# Reshaping a nanobody against the phage protein G5P

A lysine stood out in the binding site on G5P, the single-stranded DNA-binding protein of a filamentous phage: its backbone hydrogen-bonded to the starting nanobody while its side chain formed a salt bridge. Nearby lay hydrophobic strands and a stretch bearing arginines. All structures and binding effects described here were computed, and none was measured.

Target sequence: MIKVEIKPSQAQFTTRSGVSRQGKPYSLNEQLCYVDLGNEYPVLVKITLDEGQPAYAPGLYTVHLSSFKVGQFGSLMIDRLRLVPAK

Starting nanobody: EVQLVESGGGVVQPGGSLRLSCAASGFQYLFLSMHWVRQAPGKGPEWVSSIQLLFGSTLYADSVKGRFTISRDNSKNTLYLQMNSLRPEDTALYYCARTLDISFPDEDYFPDLDYSSQGTLVTVSS

Modelled complex:
Amino acid sequence: MIKVEIKPSQAQFTTRSGVSRQGKPYSLNEQLCYVDLGNEYPVLVKITLDEGQPAYAPGLYTVHLSSFKVGQFGSLMIDRLRLVPAK
Amino acid sequence: EVQLVESGGGVVQPGGSLRLSCAASGFQYLFLSMHWVRQAPGKGPEWVSSIQLLFGSTLYADSVKGRFTISRDNSKNTLYLQMNSLRPEDTALYYCARTLDISFPDEDYFPDLDYSSQGTLVTVSS
Repeated sequence: MIKVEIKPSQAQFTTRSGVSRQGKPYSLNEQLCYVDLGNEYPVLVKITLDEGQPAYAPGLYTVHLSSFKVGQFGSLMIDRLRLVPAK
Repeated sequence: EVQLVESGGGVVQPGGSLRLSCAASGFQYLFLSMHWVRQAPGKGPEWVSSIQLLFGSTLYADSVKGRFTISRDNSKNTLYLQMNSLRPEDTALYYCARTLDISFPDEDYFPDLDYSSQGTLVTVSS
């Protein structure tokens, strides 16, 4: 089970915008969190929120199965990290 | 401290091959996405390839598909780019980079790179 923490200082998203390689404007809402991999220290990770999604509140989370997709030839991939409260 | 150190650049004739390496240290390697980016003389940065390190899933720019292969050796925290069938238009400064985003990069968006190497020059000319 992958554990994720949103710290109080991370309770907001930031917006990154620009022009894509195809010339289209884009806007992405991104939130920092810490991911616990079972190692010495958690890893700082940036997640991209779905369109219209509010920032996650501070607290402990786990990774929802909708975070994953199966790519070509059956390989497992992370599509976008999606979190649910840990209790 | 995060460090990315690349090597393997040089001069090669058209149709030749080179293998670039990027040694990474100072962060949790397995949970991140890593990228190769190139910048030709007088041009802006061009994304080349990405790998999601946890599962090894890869993505390539259309200009290099079938010729370049991104790979990694997690036991050595090292990223590779095998470049085959090189063309003069592949001449560029190549550098490796990481993002904090563990999602697979979208071809339409340039990744938000937080650390990158200094780069190694690849020159393809006869």

Numbering runs sequentially along each chain, not by an antibody scheme. Substitutions were made in the binder's three recognition loops, CDR1 to CDR3. Each variant was built on and compared with the best design so far, called the reference.

## CDR1, CDR2 and the hydrophobic strands

The short version for Phe31 to Leu with Phe55 to Leu: likely no change in predicted binding. In CDR1, Leu31 kept target Leu37 and traded target Val35 for Val43. In CDR2, Leu55 held target Phe68, Met77 and Ile78 but lost Leu76. Smaller hydrophobic side chains apparently covered these patches adequately. The starting design remained the reference.

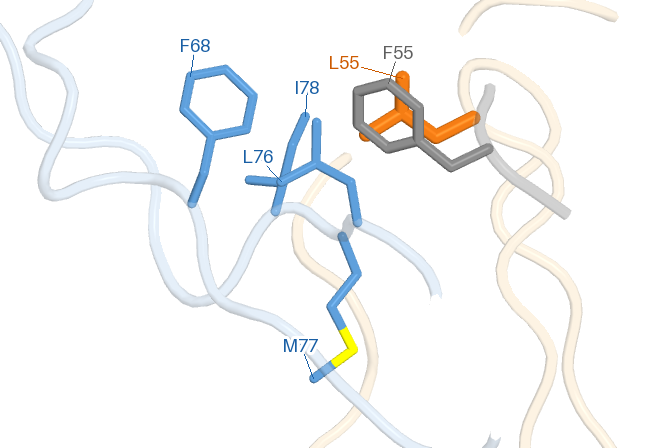
Phe55 to Leu, with the old side chain gray, the new one orange, and target Phe68, Leu76, Met77 and Ile78 blue. Here and below, any dashes link polar atoms that lie close in one sampled model; the discussion ignores those that don't recur across predictions.

Predicted affinity following Ser33 to Gln increased. Neither residue, at the end of CDR1, made steady contact with the target. Elsewhere, binder Phe31 gained packing on target Asn39 and binder Ser103 on target Ile78, while hydrogen bonds to those same target residues disappeared. The contacts did not explain the gain, which may have been indirect. Gln33 was carried forward.

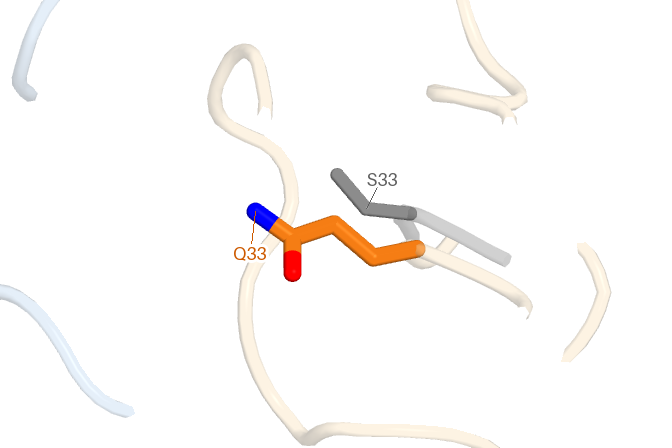
Ser33 to Gln, with no target residue near enough to be drawn.

## CDR3 and its neighbors along the strand edges

When the binder underwent Phe104 to Pro, its complex was predicted to form less readily. In CDR3, Phe104 had rested against target Met77 and shared a backbone hydrogen bond with target Ile78. The variant could not be placed reliably, so its contacts were unknown. Proline lacks an amide hydrogen and restricts the backbone, either of which could have disrupted that pairing. Phe104 stayed.

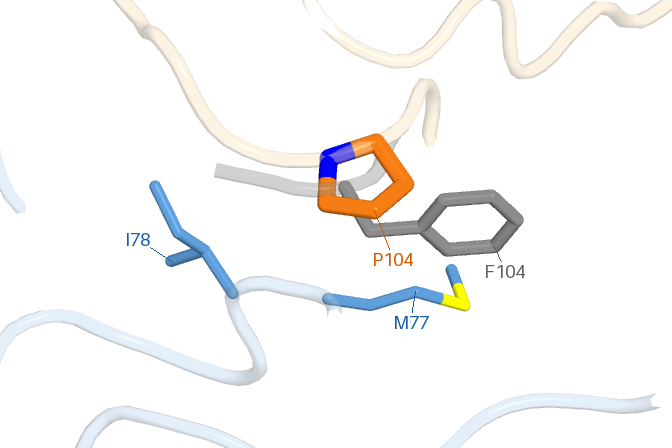
Phe104 to Pro beside target Met77 and Ile78.

Introducing Leu100 to Ile gave no shift in predicted binding. This CDR3 position kept its backbone hydrogen bond with target Lys46 and its contact with Leu44, while other packing moved from target Val45 to Lys46. The two equally sized side chains seemed to suit the strand similarly, and the reference stood.

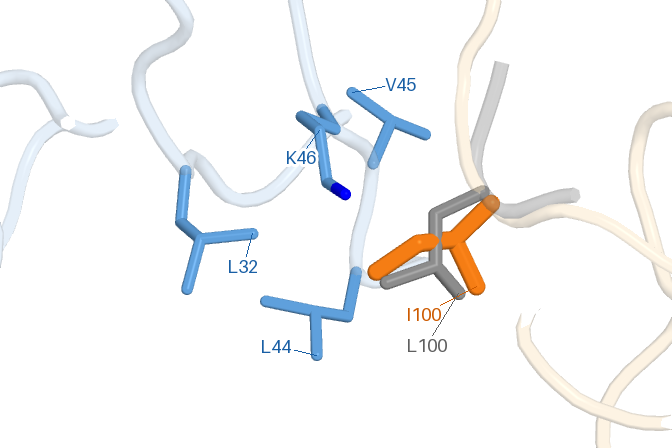
Leu100 to Ile beside target Leu32, Leu44, Val45 and Lys46.

For Phe31 to Leu with Leu100 to Ile, the prediction in short was no change. Leu31 kept target Leu37 and Val43 and exchanged Asn39 for Val45. Ile100 lay along target Leu44, Val45 and Lys46 with its backbone bond intact. Hydrophobic contact seemed to have been rearranged without net benefit, and the pair was not kept.

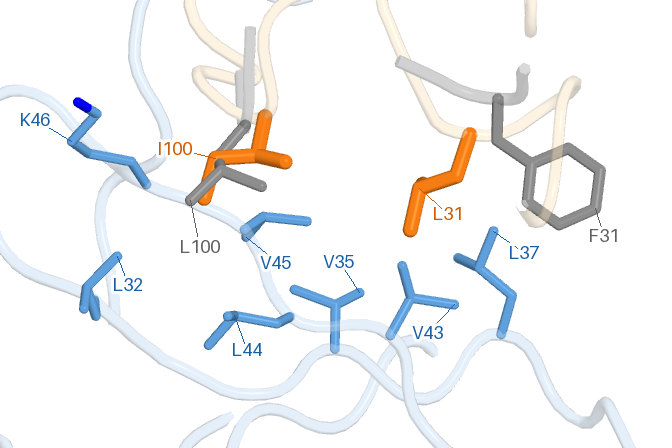
Leu100 to Ile and Phe31 to Leu among target residues including Leu37, Val43, Leu44, Val45 and Lys46.

Computed affinity following Phe110 to Leu was maintained. In CDR3, Phe110 had made a backbone hydrogen bond to target Arg16, whereas Leu110 leaned on target Arg21. The ring had shown no steady packing of its own against the target, which may explain why it was dispensable. The reference was unchanged.

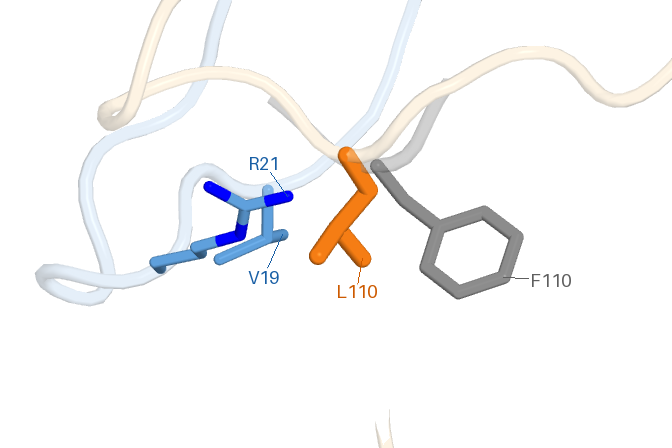
Phe110 to Leu beside target Val19 and Arg21.

With Phe55 to Tyr, the complex was expected to form as readily as before. The ring still covered target Leu76, Met77 and Ile78, and tyrosine added a hydrogen bond to the Leu76 backbone. A hydroxyl must give up water to make such a bond, so cost and benefit may have canceled. Phe55 was retained.

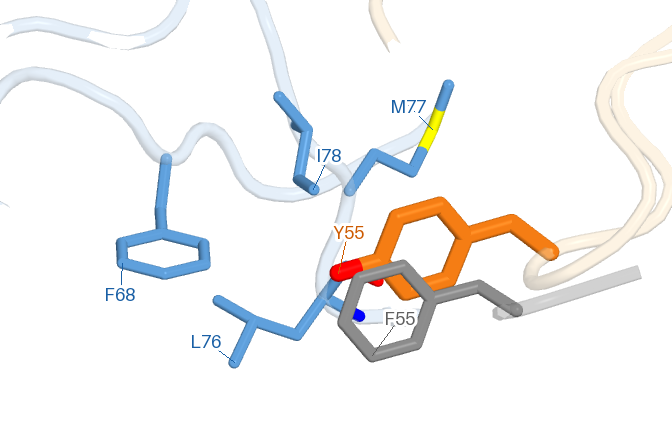
Phe55 to Tyr beside target Phe68, Leu76, Met77 and Ile78.

Introducing Leu100 to Ile with Tyr109 to Ile brought an improvement in predicted binding. Ile100 again shifted its packing from target Val45 to Lys46. Farther along CDR3, Tyr109 had touched target Ser20, Tyr26 and Leu28, whereas Ile109 touched only Tyr26, and binder Asp108 gained a salt bridge with target Arg21.

Because Ile100 alone had been neutral, the comparison pointed to Ile109, at least in this pairing. The smaller side chain may have let the neighboring aspartate settle against the arginine. Both substitutions entered the reference.

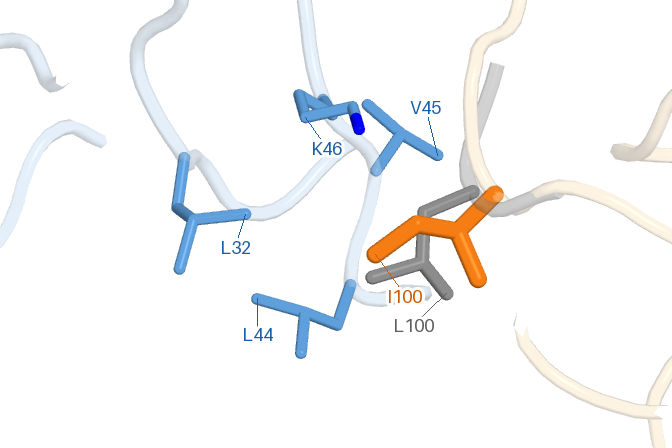
Leu100 to Ile with target Leu32, Leu44, Val45 and Lys46.

## The middle of CDR3

The short version for Ser103 to Thr: no expected change in binding. Serine had only grazed target Ile78, Asp79, Arg80 and Leu81. Threonine brushed much of that stretch, along with target Ile47 and Thr48, just as lightly. Its extra methyl group apparently found nothing to fill, and Ser103 stayed.

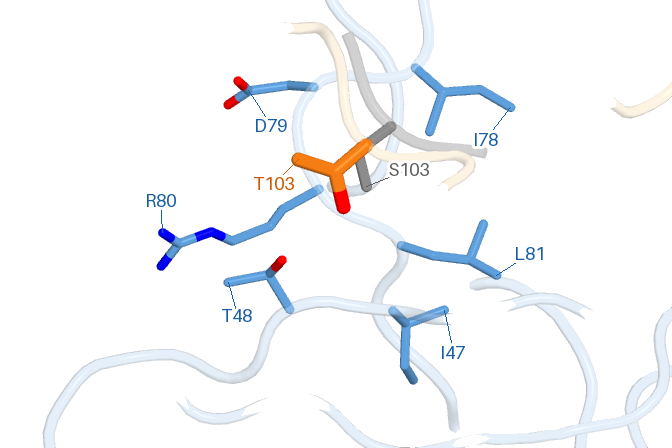
Ser103 to Thr near target Ile47, Thr48 and Ile78 through Leu81.

Modelled affinity after Ile102 to Leu held steady. Isoleucine had nestled among target Val45, Ile78 and Leu81, and leucine kept all but Ile78. This hydrophobic patch seemed tolerant of different branching in a side chain of the same size. The reference kept Ile102.

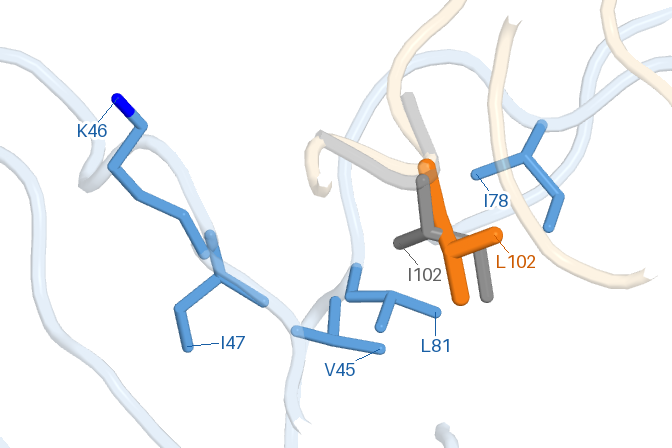
Ile102 to Leu among target Val45, Lys46, Ile47, Ile78 and Leu81.

When the binder underwent Phe104 to Leu, the complex was predicted to form just as readily. Leucine preserved the packing on target Met77 and the backbone bond with Ile78, adding another with target Asp79. Set beside the proline result, this suggested that a backbone able to pair mattered more here than an aromatic ring. The substitution was not adopted.

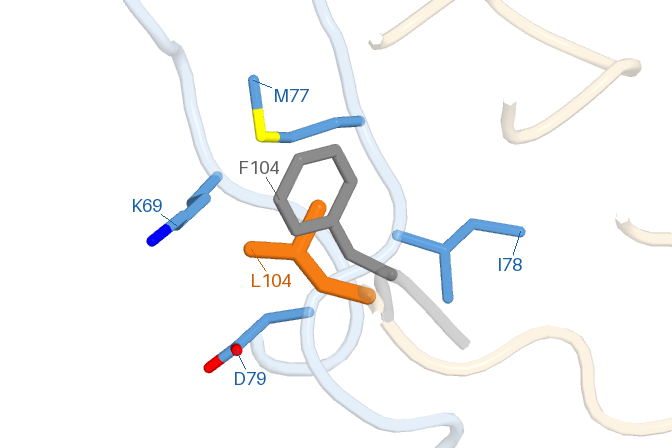
Phe104 to Leu beside target Lys69, Met77, Ile78 and Asp79.

## The charged cluster and adjoining strands

Introducing Asp112 to Tyr produced a decline in predicted binding. Near the end of CDR3, aspartate had formed salt bridges with target Arg16 and Lys46, despite the nearby negative charge of target Glu30. Tyrosine merely lay against Arg16. Losing both bridges without a polar replacement was the likely cost, and Asp112 stayed.

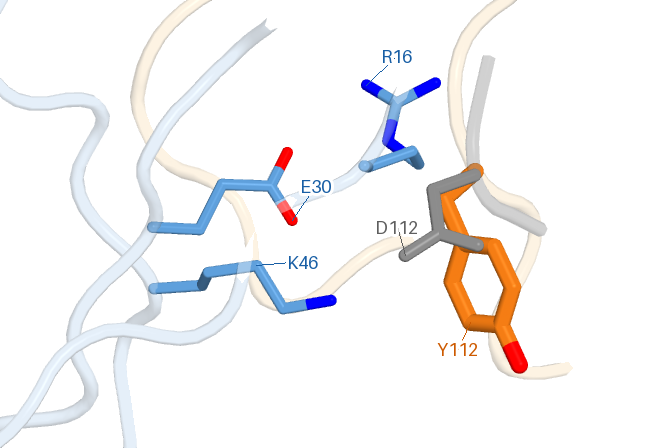
Asp112 to Tyr beside target Arg16, Glu30 and Lys46.

For Ile100 to Trp with Ser103 to Val, the prediction in brief was far worse binding. Trp100 kept target Leu44 and the backbone bond with Lys46 but no longer packed against that lysine. Val103 pressed on target Arg80, which serine had only skimmed. Binder Gln52 and Ile102 both lost interactions with target Ile78. The bulky indole may have displaced the loops, although neither substitution was tested alone. Both were discarded.

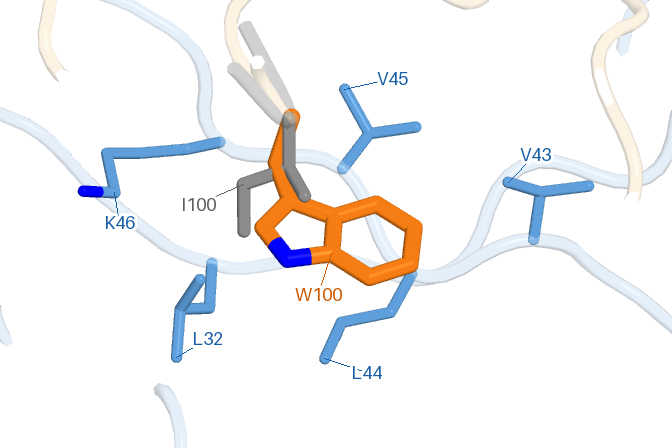
Ile100 to Trp beside target Leu32 and Val43 through Lys46.

Predicted affinity following Asp101 to Glu was maintained. The longer CDR3 side chain reached target Ile47 and hydrogen-bonded to Thr48, but its charge still sat near target Glu30. Meanwhile, binder Ile100 and Ile102 lost contact with target Leu44 and Val45, respectively, possibly offsetting the gains. Asp101 remained.

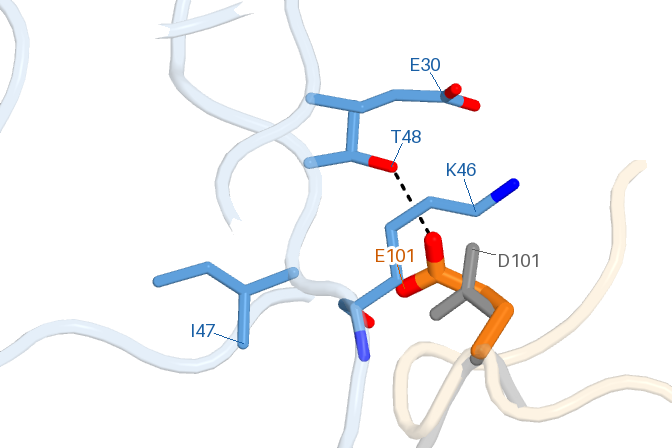
Asp101 to Glu beside target Glu30, Lys46, Ile47 and Thr48.

With Ser57 to Phe and Ile100 to Phe, the complex was expected to form less readily. In CDR2, Phe57 still touched target Met77 but lacked serine's hydrogen bond to the target Leu76 backbone. Phe100 retained its interactions with target Lys46 and exchanged Leu44 for Leu32 and Val45. The result echoed the tryptophan variant, though either new ring could have been responsible. Neither was kept.

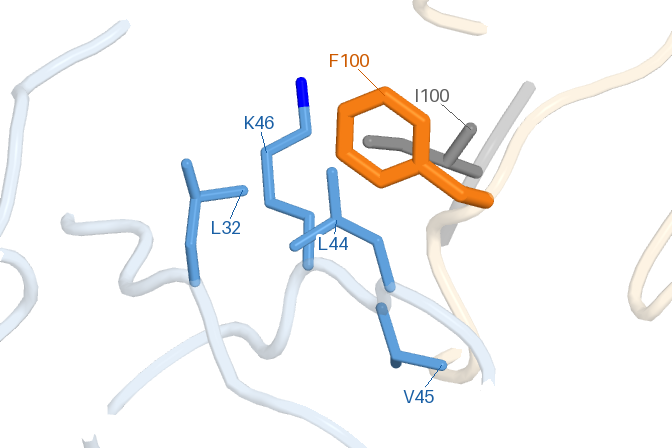
Ile100 to Phe beside target Leu32, Leu44, Val45 and Lys46.

Introducing Ser57 to Gly gave no shift in computed binding. Glycine gave up both the bond to target Leu76 and the contact with Met77, while binder Tyr29, Leu30 and Leu54 found new hydrophobic contacts. Serine's interactions therefore seemed modest or replaceable. The reference stood.

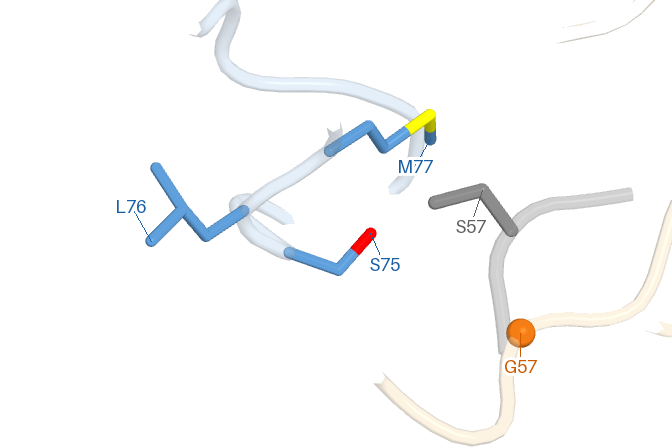
Ser57 to Gly near target Ser75, Leu76 and Met77.

The short version for Asp112 to Gln: likely no change in modelled binding. Glutamine replaced the salt bridges to target Arg16 and Lys46 with hydrogen bonds and removed a negative charge near target Glu30. Compared with tyrosine, it suggested that polar bonding to both basic residues could suffice without a formal charge. Asp112 was retained.

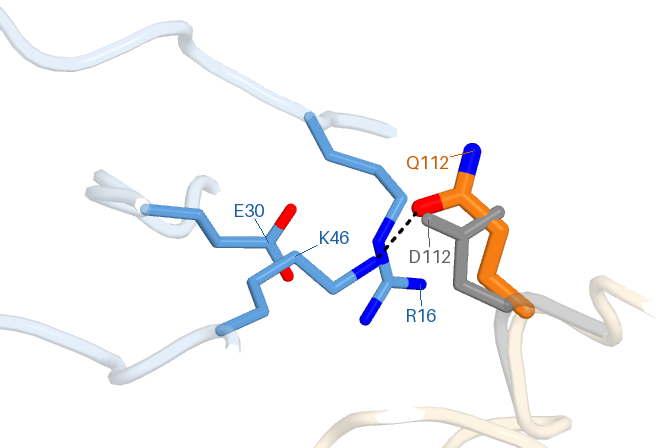
Asp112 to Gln beside target Arg16, Glu30 and Lys46.

## The aliphatic patch and the target's Arg80 loop

Predicted affinity following Phe31 to Leu, this time alone, increased. Leucine kept target Leu37 and Val43 and exchanged polar Asn39 for hydrophobic Val35. Binder Gln28 also gained packing on target Tyr41, and binder Phe104 a backbone bond with target Asp79.

Leucine plausibly fitted this aliphatic patch better, but the benefit seemed to depend on context. In the earlier neutral variants containing Leu31, both of which still had Tyr109, it had not reached target Val35. Leu31 joined the reference.

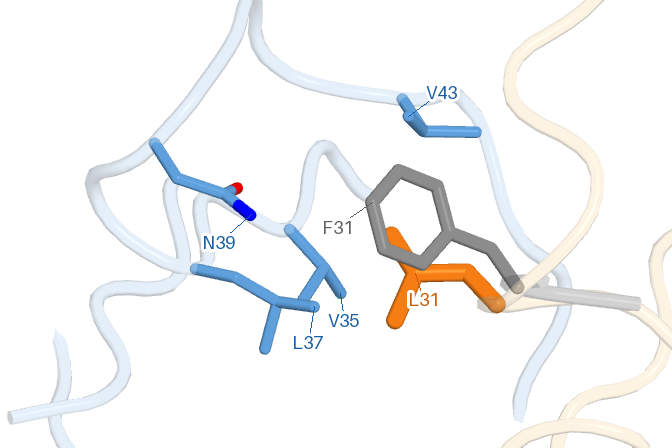
Phe31 to Leu among target Val35, Leu37, Asn39 and Val43.

When this reference underwent Ser103 to Thr, its complex was predicted to form as readily as before. Serine had by now settled against target Arg80, whereas threonine only skirted that residue and its surroundings. Binder Phe104 also lost its backbone bond with target Asp79. Again the added methyl group appeared to offer nothing, and Ser103 stayed.

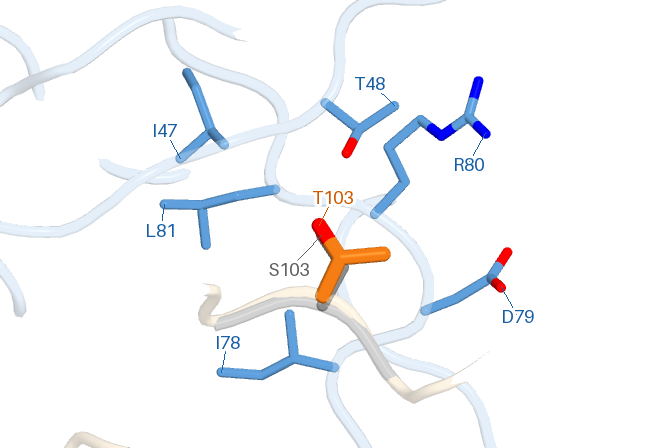
Ser103 to Thr with target Ile47, Thr48 and Ile78 through Leu81.

## The whole interface

The best design combined Phe31 to Leu, Ser33 to Gln, Leu100 to Ile and Tyr109 to Ile. It was predicted to bind far better than the starting nanobody, with moderate confidence in the modelled interface.

Final nanobody: EVQLVESGGGVVQPGGSLRLSCAASGFQYLLLQMHWVRQAPGKGPEWVSSIQLLFGSTLYADSVKGRFTISRDNSKNTLYLQMNSLRPEDTALYYCARTIDISFPDEDIFPDLDYSSQGTLVTVSS

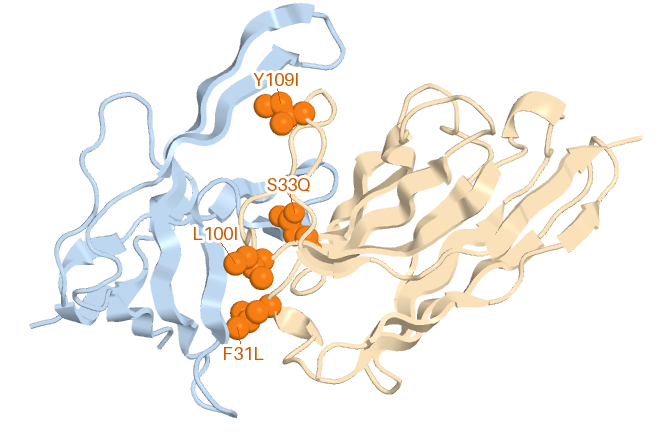
The final complex, with the target pale blue, the binder pale orange, and side chains that differ from the start as orange spheres.

The predictions favored a CDR3 that paired its backbone with the target, through binder positions 100 and 102 at target Lys46 and position 104 at target Ile78 and Asp79. Hydrophobic side chains accompanied those bonds: Ile or Leu at 100 and 102, and Phe or Leu at 104. Binder position 55 accepted Phe or Tyr against target Met77 and Ile78, and Leu in a paired substitution.

Other preferences were tied to their surroundings. Leu31 was favored against the target's aliphatic patch once the binder carried Gln33, Ile100 and Ile109. Ile109, facing target Tyr26, helped alongside Ile100, and Gln33 helped without steady contact. At binder position 112, the predictions favored a polar partner for both target Arg16 and Lys46, either Asp or Gln.

They disfavored proline at binder position 104 and tyrosine at 112. Large aromatic residues at 100 were also suspect, although they appeared only with other substitutions. An extra hydrogen bond did not by itself raise predicted affinity; the favored designs combined backbone pairing, well-fitted hydrophobic side chains and polar partners for the target's basic residues.